The target was a serine/threonine protein kinase from Gammaproteobacteria, or possibly one domain of it: MHTLEQLRSGQLRQHTRINIKDNLEQLPEEFAEYCPQVEVLDLSDNQLSALPESLSQLQNLRIVFASNNQFEVLPEVLGRCAKLDMIGFKSNSIRHVSAAALPAKLRWLILTDNQIESLPEQLGECSELQKCALAGNRLTALPQSMQHCHN

The starting design was a 91-residue minibinder: GIDWEKLAKKEEDIFEALKIAKKKNSEKVQKIVLKKAEKKLKDKDISEIELYEVAVALEYIKENSGDKEIVKEAVSLIKKVNKLAGKKESQ

The two are predicted to dock like this:
């Protein structure tokens, strides 16, 4: 797929779909400058634990997938991505999901195989949410606001 | 003029074909999008990202088509999306 070198060299500036698997421990803080047109970002199978704040500058970003990484929290920058509507963080070590991490237009949220103990009530306020995959976590109950979501 | 059907058929990416359907809301373009969705759903190696993009395309067609048979087909394919999404969750 793509490499960190391709990103940093400017080869990905016009790409709308980027899939980087390069044993990444971090992304450059100015990530958005390297790939301003990206719509679909797949960072699965790396060693990431955080995303750069510049991610919110990606005006076309609609899908972020980062399965099999080392995240302990769902990054709050995701909630500031205006077009983001699918988030997939399967098989991380996530324990906490802040309301601030939830984009308003969220449609699919995949958090399978994490360590989540509770979810914010604001998840039920995501009126466009259609799929919320939570199997393999430590939940004892869903937020009361999610009465319309049947997983 | 612009040949929207030819442009939609050329797109390998179903989401790009959907963008064409949003610009030219014709039954012919809608049927092209449905055919691409059906083909993607037969792919045993369909990714969760691809499945999501198929779902987005099908829901747009369901909500924005005036043709009852096109809507019926979109609804049927959405049921298949939901079945596949549940299957991937259990794996």

The site lay across the target's strands and neighbouring loops, where Val40, Ile63, Phe65, Met86 and Trp108 offered a hydrophobic surface among charged residues such as Arg17, Arg62, Asp85 and Arg107. The binder met it with its second, fourth and fifth helices and a loop. All the structures and effects described here were computed rather than measured. Each candidate was made from the best design so far, which we'll call the reference.

We began with F15L, in the binder's second helix, where Phe15 rested against the target's Arg62. The predicted effect on binding, judged against the reference, was a reduction. Leucine only grazed Arg62, and farther away the backbone of the binder's Ala85 lost a hydrogen bond to the target's Lys131. An aromatic ring probably gave the arginine a better face to lie against. Phe15 stayed.

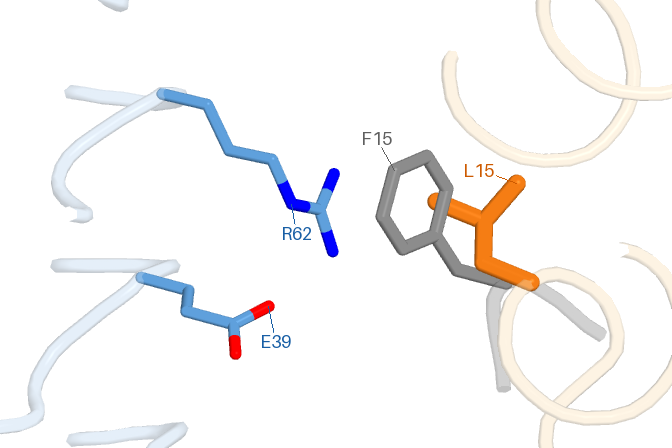
F15L near the target's Glu39 and Arg62, with the old side chain in gray, the new one in orange and target residues in blue. Throughout, dashed lines are the polar contacts of just the one model drawn; the text follows the consensus of the predictions, so the two can differ.

Next came A55W, in the fourth helix, where Ala55 hardly reached the target's Trp108. Basically, this pushed predicted binding upward. The tryptophan lay against Arg107, Trp108 and Gln130 of the target. The binder's Tyr52 lost its hydrogen bond to Arg107, and its Glu59 lost both a salt bridge to that arginine and a hydrogen bond to Gln130. Covering more surface apparently outweighed those polar links, and this candidate became the reference.

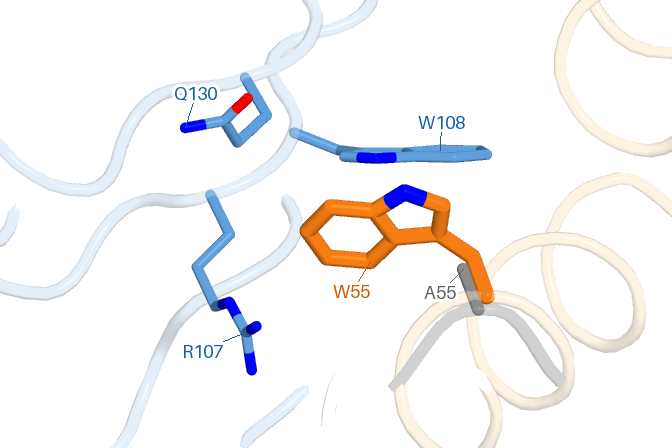
A55W with the target's Arg107, Trp108 and Gln130.

E48R reversed a charge in the same helix, where Glu48 leaned on the target's Phe65. The computed binding call was a loss. Arginine kept that contact but brought a positive charge close to the target's Lys90. Repulsion was the likely cost, and a new hydrogen bond from the binder's Glu89 to the target's Thr112 did not make up for it. We kept Glu48.

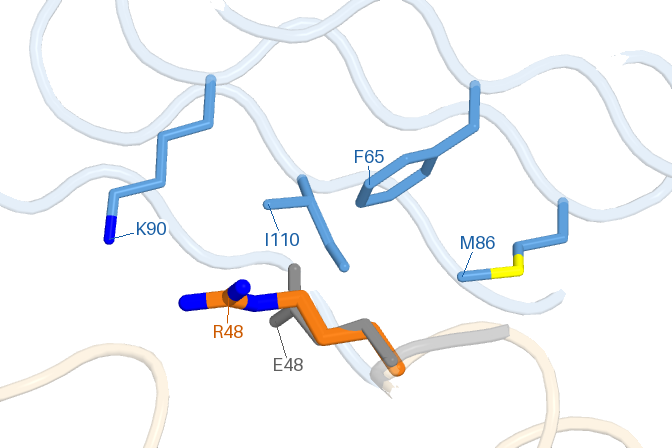
E48R with the target's Phe65, Met86, Lys90 and Ile110.

Then came Y52V, also in the fourth helix. Tyr52 sat among the target's Ile63, Asp85, Met86, Arg107 and Trp108, hydrogen-bonding to both the side chain and the backbone of Asp85. After this mutation, the modelled interface was plausibly far less stable. The binder could not be placed with confidence, so there were no reliable new contacts to read. Presumably a short valine could supply neither the ring's packing nor the hydrogen bonds. Tyr52 remained.

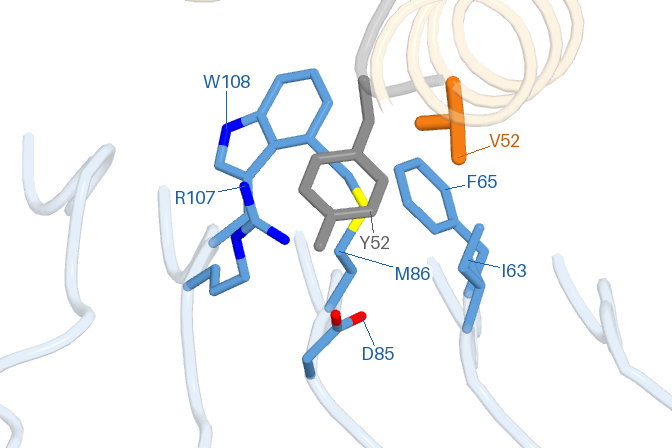
Y52V with the target's Ile63, Phe65, Asp85, Met86, Arg107 and Trp108.

Y52F kept the ring in that same spot and removed just the hydroxyl that faced the target's Asp85. The effect on predicted binding was a reduction. Phenylalanine still nestled against Ile63, Asp85, Met86 and Trp108, but the hydrogen bonds were gone, and the packing on the target's Arg107 passed to the binder's Val56. Taken with the valine result, this suggested that ring and hydroxyl both contributed, so the tyrosine was retained.

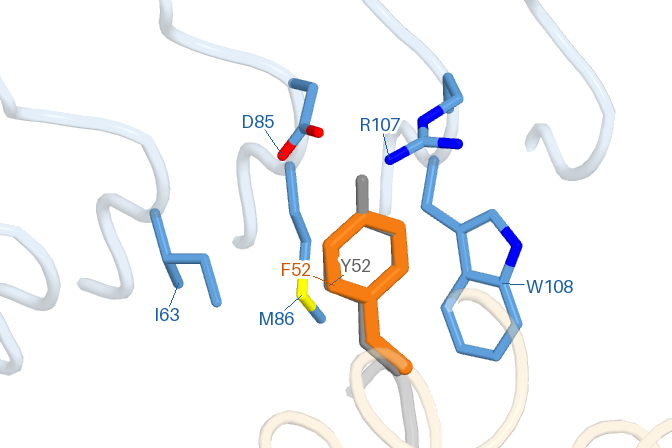
Y52F with the target's Ile63, Asp85, Met86, Arg107 and Trp108.

One position back, L51K replaced a leucine that touched the target's Trp108. In short, it pushed expected binding downward. Lysine still reached the tryptophan, while the binder's Glu89 slipped off the target's Ala133. The local contacts did not explain the result, though a charge may have been less comfortable than a hydrocarbon beside that ring. The reference was unchanged.

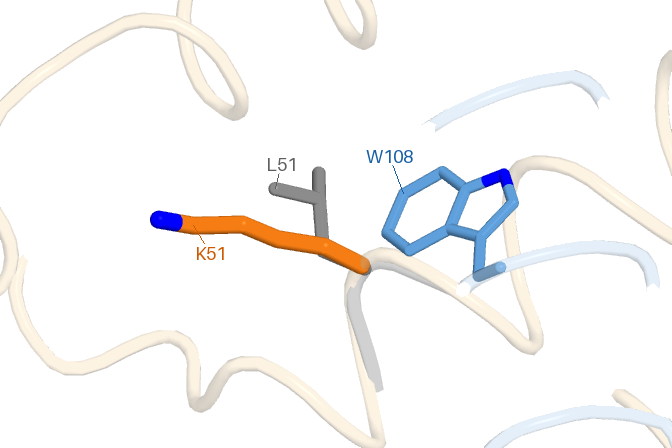
L51K with the target's Trp108.

In the fifth helix, A85S added a hydroxyl to the binder's Ala85, which sat against the target's Lys131. The predicted binding call was no real change. Serine made a hydrogen bond to that lysine in place of the packing contact. Since a polar group must give up water to form such a bond, the trade may have been about even. Alanine stayed.

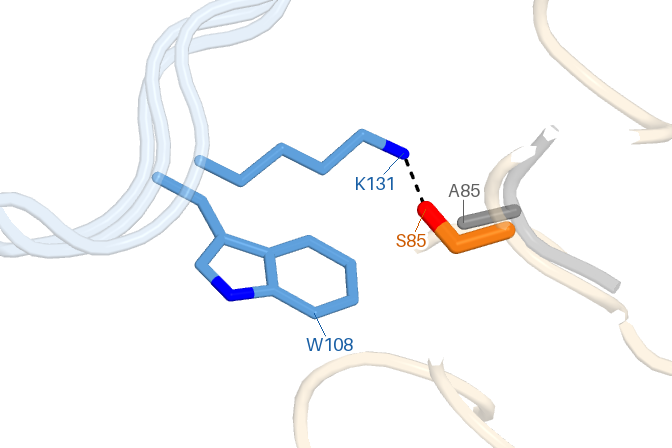
A85S with the target's Trp108 and Lys131.

Back in the fourth helix, V56Q altered a valine that only brushed the target's Arg107. The computed interface was plausibly as stable as before. Glutamine came within reach of the target's Arg62, Asp85 and Arg107 but engaged none of them firmly. Extra length apparently bought little without a settled contact, and the mutation was not carried forward.

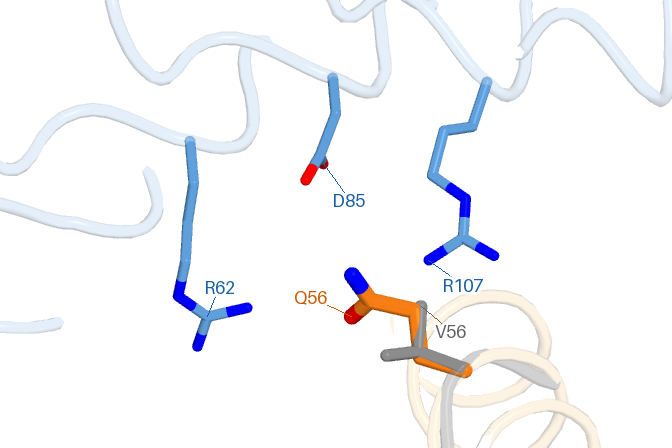
V56Q with the target's Arg62, Asp85 and Arg107.

K19S shortened the second helix's Lys19, which formed a salt bridge with the target's Glu39. Judged against the reference, its predicted effect on binding was a reduction. Serine found no lasting partner on the target. Losing the charge pair was the likely reason, especially as the binder's own Glu16 had started out close to that same acidic residue. We kept the lysine.

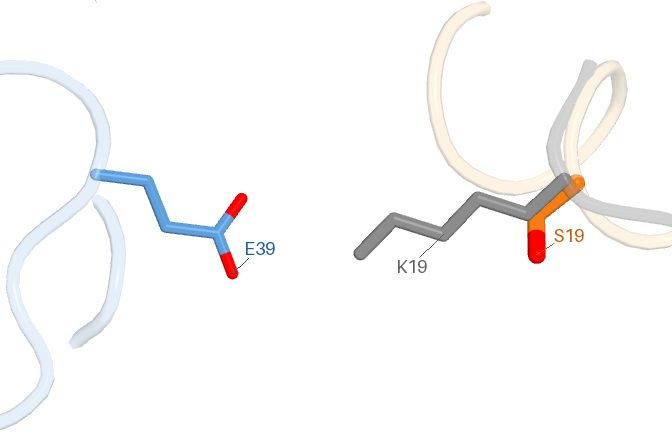
K19S with the target's Glu39.

I49L exchanged one isomer for another in the fourth helix, where Ile49 fitted against the target's Val40, Asp42, Ile63 and Phe65. Basically, this pushed predicted binding sharply downward. Leucine held on to the hydrophobic partners but no longer met Asp42. That was a modest difference for so large an effect, and the contacts did not fully account for it. Perhaps the patch needed isoleucine's particular shape, with its branch close to the backbone. Ile49 stayed.

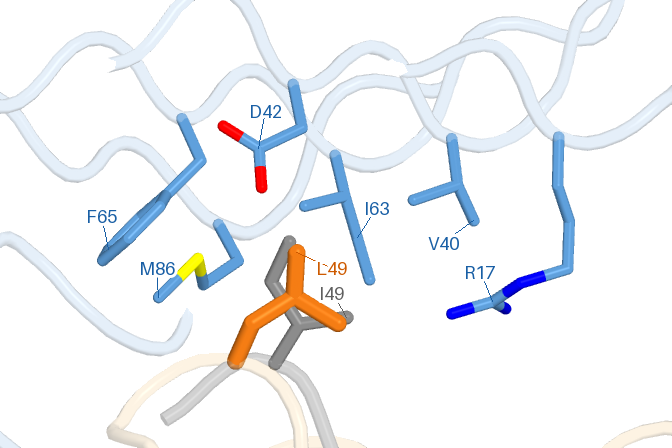
I49L with the target's Val40, Asp42, Ile63 and Phe65.

A turn along that helix came E53A. Glu53 formed salt bridges with the target's Arg17 and Arg62 and also lay against its Ile63. The computed binding call was a large loss. Alanine made only glancing contact with Arg17, although the binder's Phe15 now reached Ile63. The glutamate had probably tied down both arginines at once, a job no methyl group could do, and it remained in the reference.

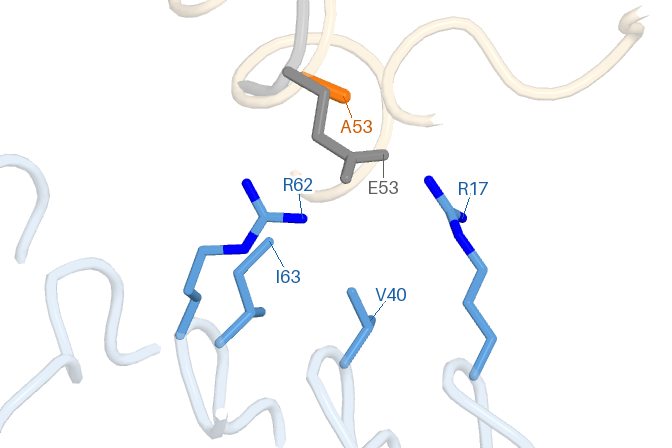
E53A with the target's Arg17, Val40, Arg62 and Ile63.

E89R reversed a charge in the fifth helix. In the reference, Glu89 touched the target's Ala133 and Ala135 and hydrogen-bonded to the backbone of Ala135. After the mutation, the modelled interface was plausibly less stable. Arginine kept only the Ala133 contact, so it seemed to give up a polar attachment without finding another. This candidate was set aside.

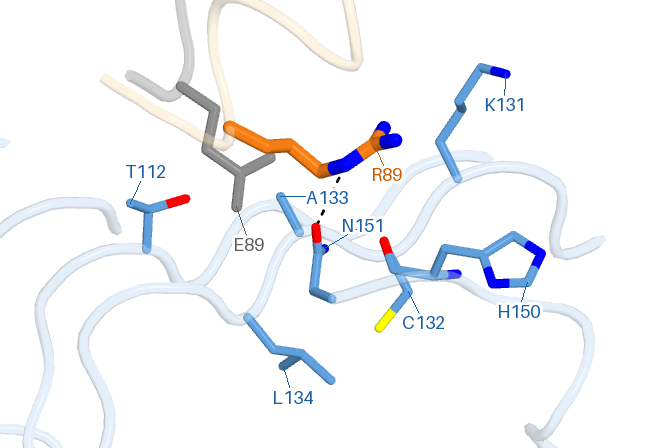
E89R with the target's Thr112, Lys131, Ala133 and Leu134.

E59Q removed a charge from the fourth helix, where Glu59 had been only loosely in touch with the target's Arg107 since Trp55 arrived. The expected effect on binding was neutral. Glutamine skimmed the arginine in much the same way. With the original salt bridge already gone, the charge presumably had little left to contribute. The reference kept Glu59.

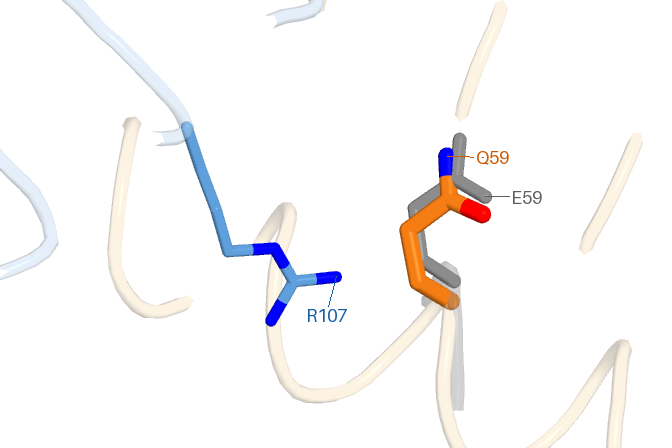
E59Q with the target's Arg107.

E89N put a shorter, uncharged side chain in place of the fifth-helix glutamate that reached the target's Ala133 and Ala135. Put simply, it pushed predicted binding upward. Asparagine let go of Ala135, stayed on Ala133, and both packed against and hydrogen-bonded to the target's Thr112. A compact amide seemed to suit that spot better than the longer, charged glutamate or arginine. This became the reference, now carrying A55W+E89N.

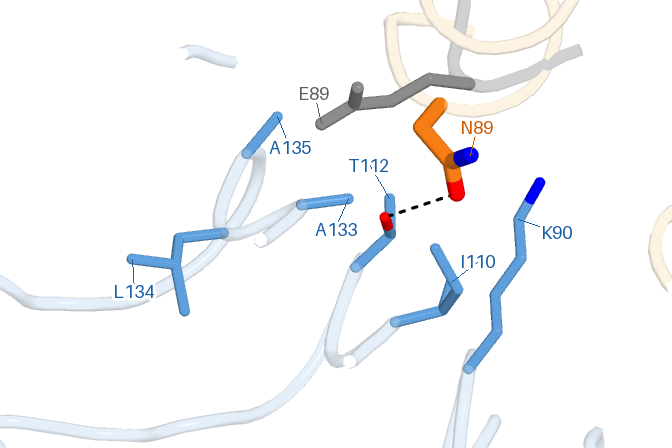
E89N with the target's Thr112, Ala133 and Ala135.

K9E reversed a charge in the first helix, where Lys9 had no regular contact with the target. The predicted binding call was essentially no change. Glutamate found no partner either, so the position was probably too far from the site for its charge to matter. Lys9 stayed.

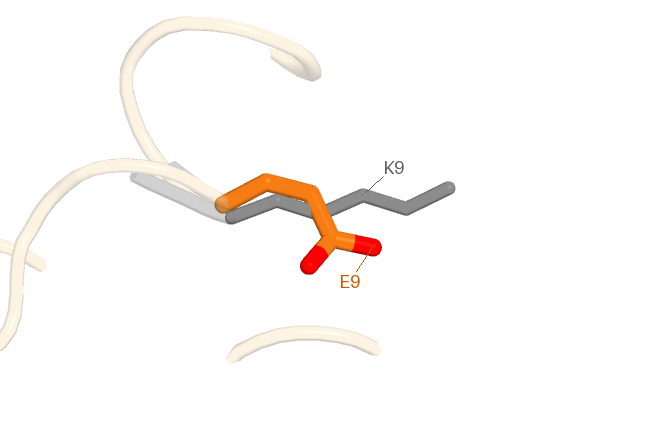
K9E, with no target residue close enough to be drawn.

F15W enlarged the ring in the second helix that rested on the target's Arg62. The computed interface was plausibly about as stable as before. Tryptophan lay on the same arginine and picked up nothing else. Alongside the leucine result, this suggested that an aromatic face mattered here while a larger one added little. We kept phenylalanine.

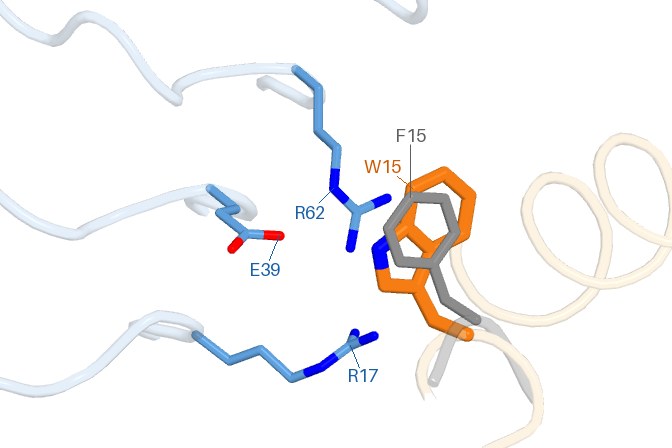
F15W with the target's Arg17, Glu39 and Arg62.

N89H brought a ring to the fifth helix, where Asn89 touched the target's Thr112 and Ala133 and hydrogen-bonded to the threonine. Against the reference, the predicted effect on binding was a reduction. Histidine lay against the target's Trp108, Ile110 and Ala133 and bonded to Thr112 through its backbone, while the binder's Asn82 gained a hydrogen bond to the target's Lys131. These new contacts apparently did not replace the amide's close fit at Thr112, so asparagine stayed.

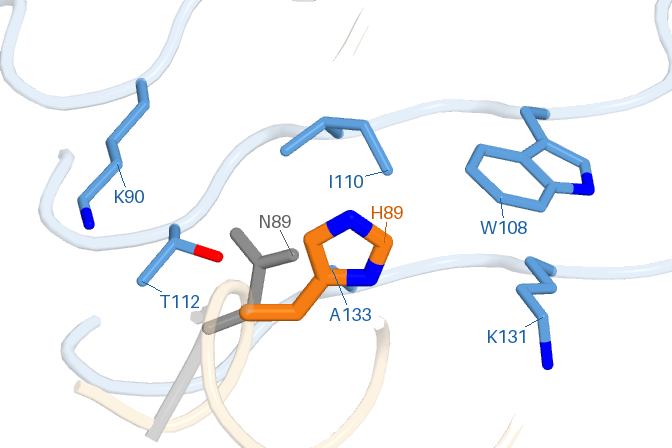
N89H with the target's Trp108, Ile110, Thr112, Lys131 and Ala133.

The best design overall was therefore A55W+E89N, which had a confidently modelled interface and was predicted to bind far better than the starting design: GIDWEKLAKKEEDIFEALKIAKKKNSEKVQKIVLKKAEKKLKDKDISEIELYEVWVALEYIKENSGDKEIVKEAVSLIKKVNKLAGKKNSQ

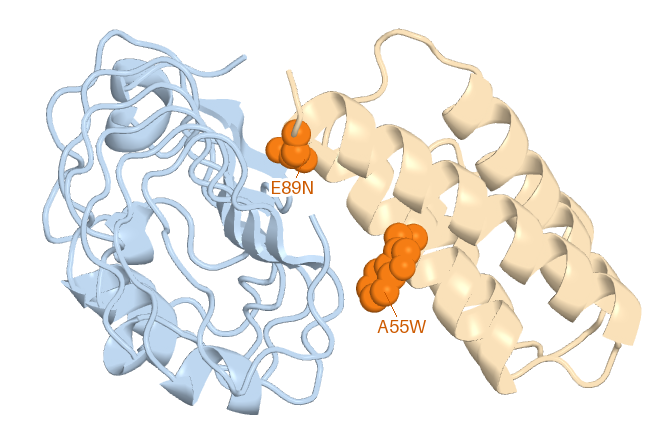
The whole final complex, with the target in pale blue, the binder in pale orange and the side chains changed by A55W+E89N as orange spheres.

So what did this target want? The predictions favored a core on the binder's fourth helix: isoleucine at 49 against the target's Val40, Ile63 and Phe65, tyrosine at 52 with its hydroxyl on the target's Asp85, and glutamate at 53 between the target's Arg17 and Arg62. Around that core, they favored tryptophan at binder position 55 over the target's Arg107, Trp108 and Gln130, a small amide at 89 beside its Thr112, and an aromatic ring at 15 against its Arg62. They also preferred leucine at 51 and lysine at 19, although neither kept a clear target contact in the final model.

Binder positions 9, 56, 59 and 85 each tolerated the one mutation tried. What the predictions argued against was a positive charge at 48 or 51, arginine or histidine at 89, and above all shrinking Tyr52, stripping Glu53 of its acidic side chain or reshaping Ile49, even into leucine.